# Substitutions in a minibinder against a Parabacteroides SGNH hydrolase-type esterase

An arginine in a loop marks this site on an SGNH hydrolase-type esterase domain-containing protein from Parabacteroides. Nearby, a helix presents a tyrosine and several glutamates. An 80-residue minibinder meets this surface with three strands and a helix.

Target sequence: MCLIGHSQIDNWDIQEIAGYNVQNCGIRGISSFEYEEYILAENILQCNAEVYLVMHGTNDIVTDHSDKEIIESISHTFDYIEMRQPRAKIYFLSCAHVNGHLDKNNKRITELNEKLFDSFRSRVVFINVCDLDDEFRDLRSEYTKDGLHFSDKGYVKLKDIVEKVITIKE

Starting binder: MEKLQLIANVLAQKERKGIYTYLVTVVTKDPDLPGKPNIKLSFILHSKKELTREELEEAIREEVKDVYPEEEFEIVELTQ

Predicted complex (target, then binder):
């Protein structure tokens, strides 16, 4: 299983998900636009996995790009995988909410997630991570170190969310 | 020395509209040491100026410390 995304992916210190050995290809601080420019265009990404888990958008919303451009950019990651591994299963993780982080806000994240769901649900398996949220739709304080990055408990819960959706390898 | 030894590589760097961008990987030099983590960390850095080697190394240390605040480490190689 290949993990693609930003800091929330890169910081995920896990060896196995749903019976798949994990290859972590996350990059802290990266937008989907930069991932395409620096990783995909340079053929750095090893496309030899059966399953891909993609999480993008959180760093995209702080750019000057529109939601249409964000959707298109993330779709280029799906195109890249499909071109090289046409039988691979692709899962997309929704953007997690934050707790108290000033340059990201949950209204904007929710708005983008709705558009990502509408655009991607017919193409990839969409995984909503809203079970990370408290009753106010903020990321639970126990699941975060700083309001953005996940705690160890946050990653245990994220693994559980993902494994309820991903087809287990036997 | 008891510090975990790390190797840093700059895989790419670009300038666009006055913003300098660095794609960096950091790995443990000698993995599987008892009681030490195997670090593999990748990140992108943005700067409004071109970083010197010393400034780049310090930014890399800050990123590693953010993820592994309990670890004592040193960067023994930085390749661009």
């Amino acid at each position: 299983m290949c993990l693609i995304g930003h800091s929330q992916i890169d910081n995920w210190d896990i060896q196995e998900i749903a019976g798949y050995n994990v290859q972590n290809c996350g990059i802290r601080g990266i937008s989907s636009f930069e991932y395409e420019e620096y990783i995909l265009a340079e053929n750095i990404l090893q496309c030899n996995a059966e399953v891909y888990l993609v999480m993008h958008g959180t760093n995209d919303i702080v750019t000057d790009h529109s939601d249409k451009e964000i959707i298109e950019s993330i779709s280029h990651t799906f195109d890249y995988i499909e071109m090289r591994q046409p039988r691979a299963k692709i899962y997309f993780l929704s953007c997690a909410h934050v707790n108290g982080h000033l340059d990201k806000n949950n209204k904007r994240i929710t708005e983008l997630n709705e558009k990502l769901f509408d655009s991607f649900r017919s193409r990839v398996v969409f995984i909503n991570v809203c079970d990370l949220d408290d009753e106010f739709r903020d990321l639970r304080s126990e699941y975060t170190k700083d309001g953005l990055h996940f705690s160890d408990k946050g990653y245990v819960k994220l693994k559980d969310i993902v494994e309820k959706v991903i087809t287990i390898k036997e | 020395m008891e510090k975990l030894q790390l190797i840093a590589n700059v895989l790419a760097q670009k300038e666009r509209k006055g913003i300098y961008t660095y794609l960096v990987t950091v790995v443990t030099k000698d993995p599987d040491l008892p009681g030490k983590p195997n670090i593999k960390l990748s990140f992108i850095l943005h700067s409004k100026k071109e970083l010197t080697r010393e400034e780049l190394e310090e930014a890399i240390r800050e990123e590693v410390k953010d993820v592994y605040p309990e670890e004592e480490f040193e960067i023994v190689e930085l390749t661009q």

Every structure and outcome here comes from computer prediction, with nothing measured in the laboratory. Each mutant is made from the running best, initially the starting binder, and compared with it. Substitutions are always in the binder.

## Mutant 1: p.Thr21Ile and p.Val67Asn

Thr21, on strand 2, rests against target Tyr38, and helical Val67 against target Arg28. What happens with isoleucine and asparagine in their places?

Result: Predicted affinity falls sharply, and the starting binder stays. No reliable pose emerges, so the contacts cannot explain the loss.

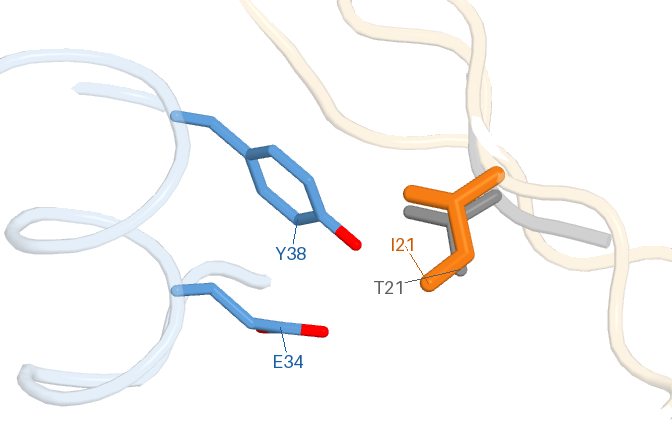
The p.Thr21Ile site beside target Glu34 and Tyr38, with the old side chain gray, the new one orange and target residues blue. Dashes in these pictures mark polar contacts in a single prediction; the discussion ignores those that don't recur across predictions.

## Mutant 2: p.Lys17Asp and p.Thr21Ile

Loop residue Lys17 has no lasting target contact. How does reversing its charge combine with isoleucine replacing Thr21 against target Tyr38?

Result: The modelled interaction gets stronger, giving a new running best. Ile21 lies against Tyr38, while Asp17 makes no lasting contact. Binder Val67 gains target Asn11, though Ala12 leaves Tyr38 and Lys14 loses its salt bridge to target Glu37. Isoleucine may suit the aromatic ring better, but neither substitution is isolated. Its acceptance here casts suspicion on Asn67 in mutant 1.

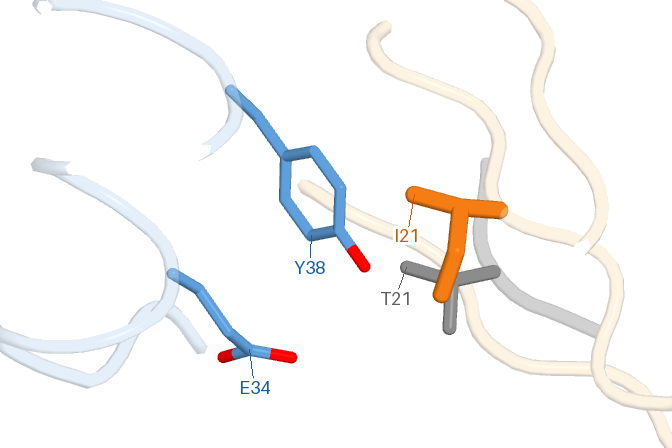
The p.Thr21Ile site with target Glu34 and Tyr38.

## Mutant 3: p.Ala12Val

Ala12, on strand 1, now has no steady partner on the target. What does valine do here?

Result: This substitution is predicted to improve binding and is carried forward. Val12 reaches target Tyr38, probably because its two extra methyl groups span a gap that alanine leaves open.

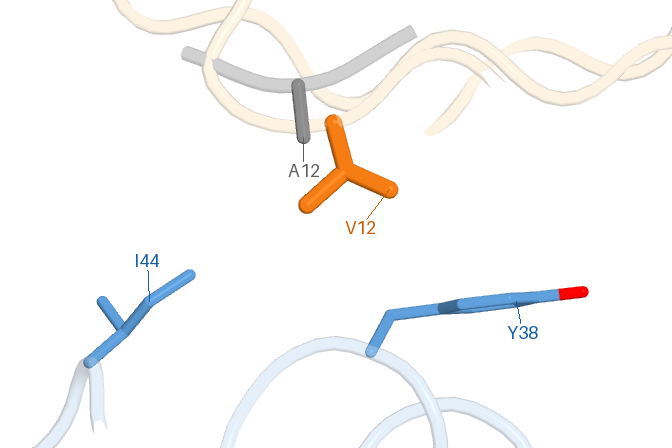
The p.Ala12Val site with target Tyr38 and Ile44.

## Mutant 4: p.Arg16Lys and p.Leu41Val

Arg16, on strand 1, forms a salt bridge with target Glu37. Leu41, on strand 3, grazes target Asp10, Asn11 and Arg28. How do lysine and valine compare?

Result: Predicted affinity rises, and both substitutions are kept. Lys16 preserves the bridge, and Val41 stays marginal. Neighboring binder Lys40 gains a salt bridge to target Asp10 and hydrogen bonds to the target backbone at Asn24 and Gly26, which may explain the gain.

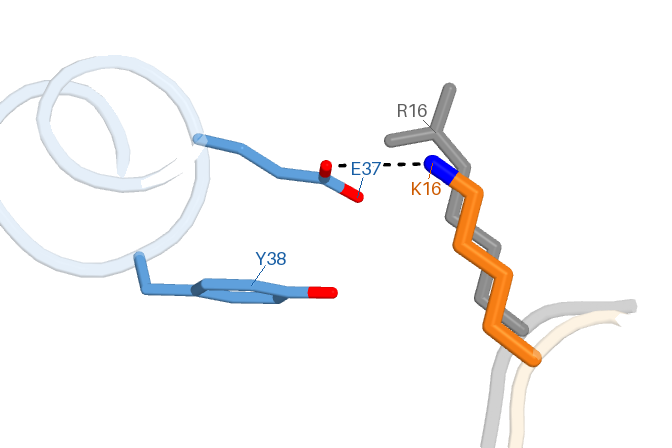
The p.Arg16Lys site with target Glu37 and Tyr38.

## Mutant 5: p.Ile44Tyr

Binder Ile44, on strand 3, pairs backbones with target Arg28 and nestles against Gly29, Ile30, Glu34 and Tyr38. What follows when it becomes tyrosine?

Result: The modelled interaction gets much weaker, so Ile44 stays. No dependable pose is found. The ring plausibly fits this enclosed spot poorly.

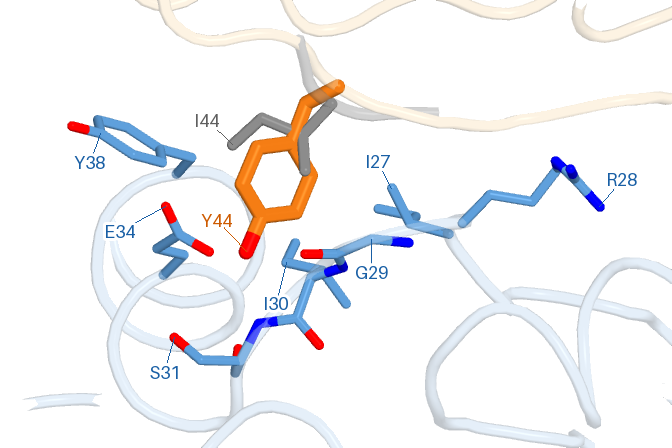
The p.Ile44Tyr variant laid onto the earlier pose, near target Arg28, Ile30, Glu34 and Tyr38.

## Mutant 6: p.Lys40Gly and p.Glu63Ala

Lys40 bonds with target Asp10, Asn24 and Gly26, while helical Glu63 forms a salt bridge with target Arg28. What is the effect of removing both charges?

Result: The pair is predicted to impair binding severely and is discarded. Gly40 only brushes Asp10, and Ala63 only brushes Arg28. Either lost bridge could be responsible.

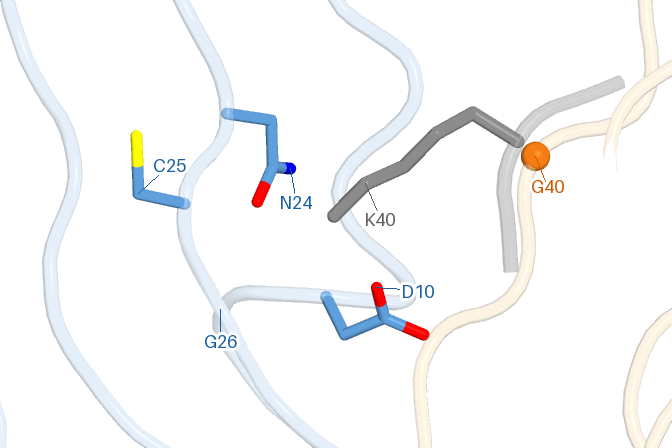
The p.Lys40Gly site with target Asp10, Asn24 and Gly26.

## Mutant 7: p.Lys40Tyr and p.Glu63Asp

What if tyrosine replaces Lys40 beside target Asp10, and aspartate replaces Glu63 beside target Arg28?

Result: Predicted affinity falls steeply, leaving the running best unchanged. Asp63 still bridges to Arg28, but Tyr40 hardly meets target Asp10 or Asn24. That points to the missing positive charge at position 40.

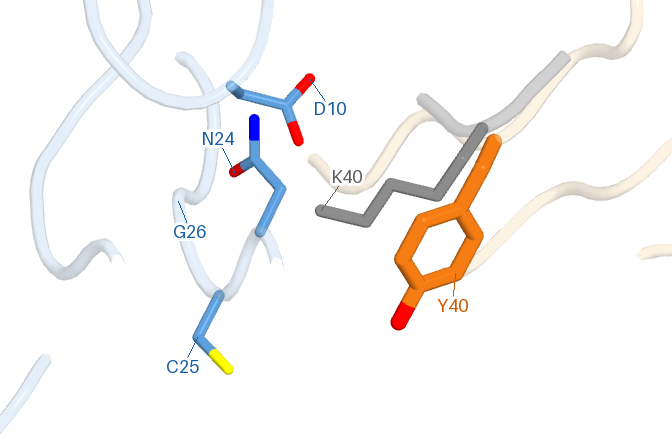
The p.Lys40Tyr site with target Asp10, Asn24 and Gly26.

## Mutant 8: p.Lys16Ile and p.Leu23Ile

Lys16 pairs with target Glu37, and Leu23, on strand 2, contacts target Ile27 and Ile39. How does isoleucine fare at both positions?

Result: The modelled interaction gets far weaker, and neither substitution is kept. The binder adopts a different pose, with Ile16 against target Cys25 and Ile44, and Ile23 just skimming target Ile27 and Tyr38. Losing the bridge or reshaping position 23 may dislodge it.

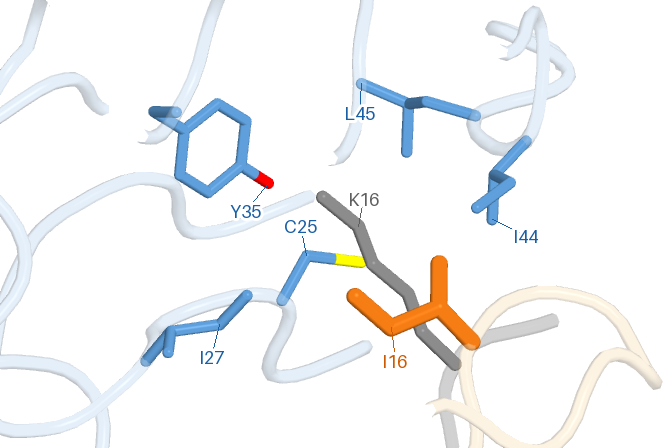
The p.Lys16Ile site with target Cys25, Ile27 and Ile44, with the old binder laid onto the new pose.

## Mutant 9: p.Ile21Asn and p.Tyr68Trp

Ile21 leans on target Tyr38, and loop residue Tyr68 lightly touches target Asp13. What do asparagine and tryptophan bring?

Result: A large fall in predicted affinity leaves the running best in place. Without a trustworthy pose, the cause is uncertain, though polar asparagine may be a poor partner for the Tyr38 ring.

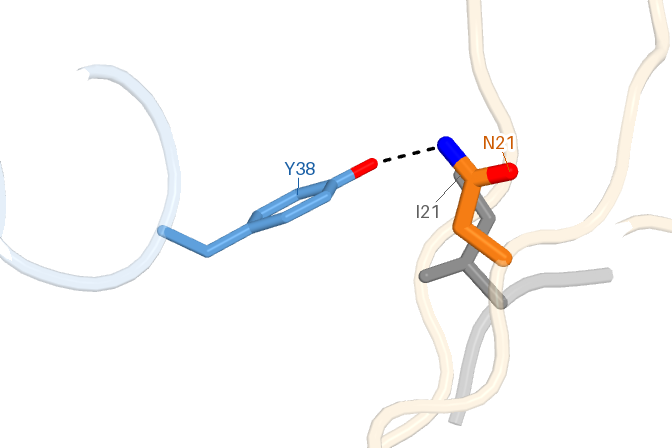
The p.Ile21Asn site beside target Tyr38.

## Mutant 10: p.Leu23Tyr and p.Val67Leu

Leu23 sits against target Ile27 and Ile39, and Val67 against target Asn11 and Arg28. What happens when both grow?

Result: These substitutions are predicted to impair binding greatly and are dropped. The model cannot place the binder with confidence. Crowding at either position is conceivable.

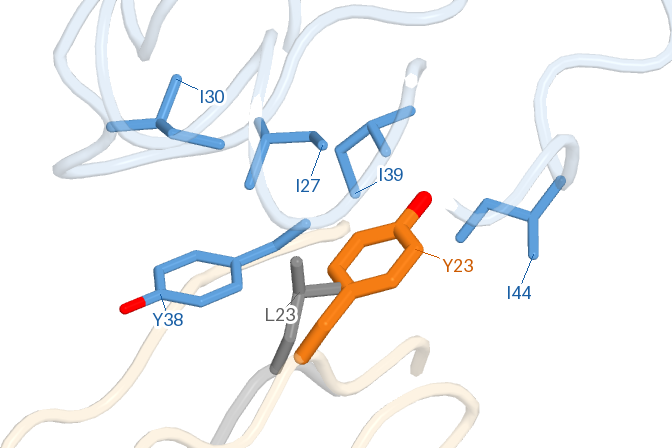
The p.Leu23Tyr site with target Ile27, Ile30, Tyr38 and Ile39.

## Mutant 11: p.Ile21Val and p.Ile44Met

Both binder isoleucines touch target Tyr38, and Ile44 also pairs backbones with target Arg28. How do valine and methionine perform?

Result: The modelled interaction gets much weaker, so both isoleucines remain. Val21 still meets Tyr38. Met44 keeps target Ile30 and Tyr38 but loses Gly29, Glu34 and the backbone bond, while binder Val12 shifts from Tyr38 to target Glu42. Flexible methionine may hold the strand less well, though Val21 could contribute.

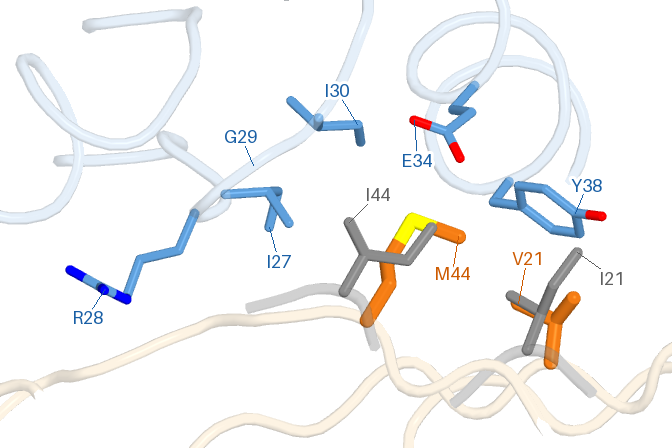
The p.Ile44Met and p.Ile21Val sites with target Arg28, Ile30, Glu34 and Tyr38.

## Mutant 12: p.Glu63Ala and p.Asp66Trp

Glu63 and Asp66 both form salt bridges from the binder helix to target Arg28. What changes with alanine and tryptophan?

Result: Predicted affinity falls, and both acids are retained. Ala63 scarcely reaches Arg28, and Trp66 settles against target His149, apparently without making up for the lost bridges. The drop is milder than in mutant 6, which shares Ala63, again implicating the loss of Lys40 there.

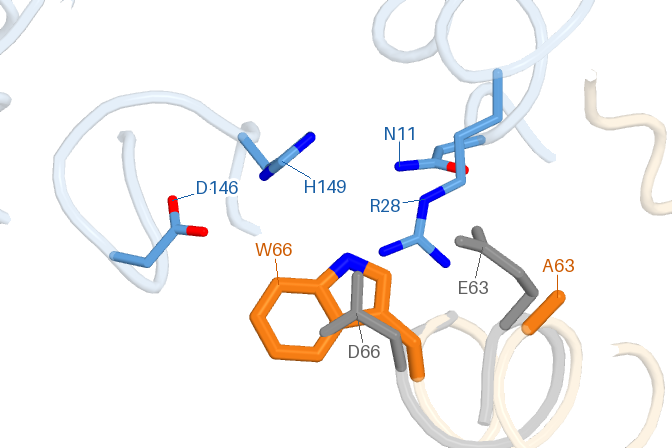
The p.Asp66Trp and p.Glu63Ala sites with target Asn11, Arg28, Asp146 and His149.

## Mutant 13: p.Lys14Leu and p.Phe43Met

Lys14, on strand 1, grazes target Tyr38 and Glu42, while Phe43, on strand 3, lies against target Arg28. What do leucine and methionine do?

Result: The modelled interaction gets far weaker, and the pair is set aside. No credible pose remains to explain why, although removing a positive charge near the target's glutamates may matter.

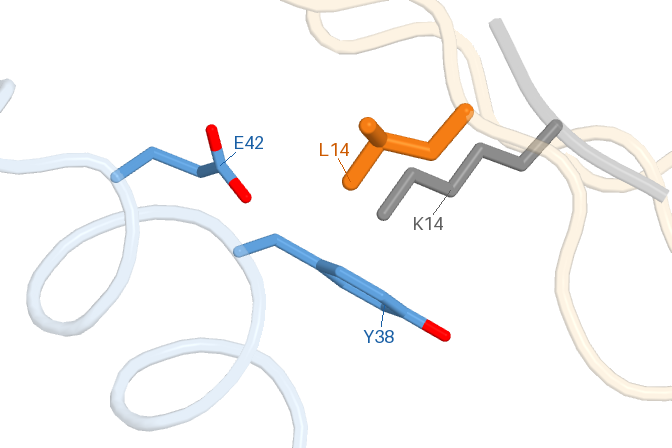
The p.Lys14Leu site with target Tyr38 and Glu42.

## Mutant 14: p.Lys40Arg and p.Phe43Ala

Lys40 bonds with target Asp10, Asn24 and Gly26, and Phe43 contacts target Arg28. How do arginine and alanine compare?

Result: Together they are predicted to improve binding, and this becomes the running best. Arg40 keeps the Asp10 bridge, and presses against and hydrogen-bonds with Asn24. Ala43 only skims target Ile27 and Arg28. Binder Asp66 gains packing against Arg28 and a backbone hydrogen bond with target Lys145, despite approaching like-charged Asp146. Either substitution could drive the gain, but the Phe43 ring appears dispensable here.

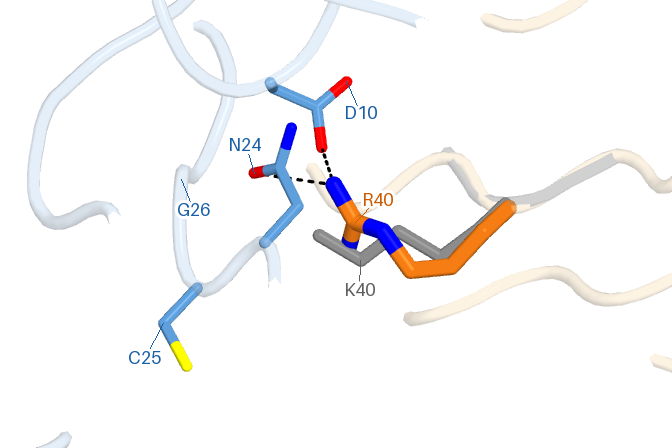
The p.Lys40Arg site with target Asp10, Asn24 and Gly26.

## Mutant 15: p.Leu23Tyr and p.Ile44Lys

Leu23 touches target Ile27 and Ile39, and binder Ile44 sits among target Gly29, Ile30, Glu34 and Tyr38. What follows with tyrosine and lysine?

Result: Predicted affinity falls sharply, and neither is adopted. Tyr23 meets target Ile27, Ile30 and Tyr38. Lys44 keeps the Arg28 backbone bond and adds bonds to Gly29 and Glu34, but loses Ile30 and Tyr38. Binder His46 loses its hydrogen bond to Glu34. The new polar contacts may not repay the lost packing, though Tyr23 is also suspect.

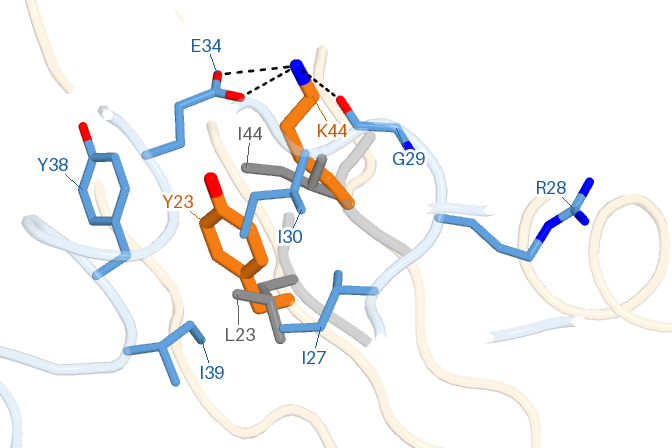
The p.Ile44Lys and p.Leu23Tyr sites with target Ile27, Ile30, Glu34 and Tyr38.

## The final design

Mutant 14 is the overall best, with a confidently modelled interface and much higher predicted affinity than the start. It carries p.Ala12Val, p.Arg16Lys, p.Lys17Asp, p.Thr21Ile, p.Lys40Arg, p.Leu41Val and p.Phe43Ala.

Final binder: MEKLQLIANVLVQKEKDGIYIYLVTVVTKDPDLPGKPNIRVSAILHSKKELTREELEEAIREEVKDVYPEEEFEIVELTQ

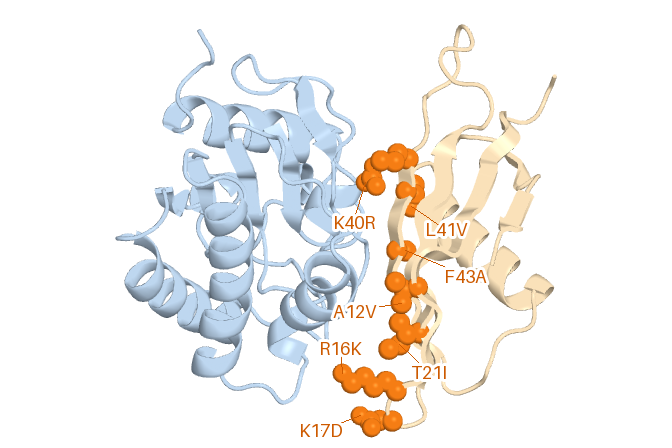
The final complex, with the target pale blue, the binder pale orange and side chains that differ from the start as orange spheres.

## What this target wants from a binder

The predictions favor a strand that pairs backbones with target Arg28 through binder Ser42 and Ile44, with His46 bonding to target Glu34. They favor aliphatic side chains around the nonpolar patch: Val12, Ile21 and Ile44 against target Tyr38, and Leu23 against target Ile27 and Ile39.

Complementary charges surround this core. The favored arrangement has arginine or lysine at binder position 40 for target Asp10, a positive residue at 16 for target Glu37, and acids at 63 and 66 for target Arg28, with Val67 alongside.

The predictions argue against tyrosine at binder position 44 and against removing those charges. Designs with methionine or lysine at 44, asparagine at 21, leucine at 14, or replacements for Leu23 or Val67 also fare poorly, though each of these comes paired with another substitution.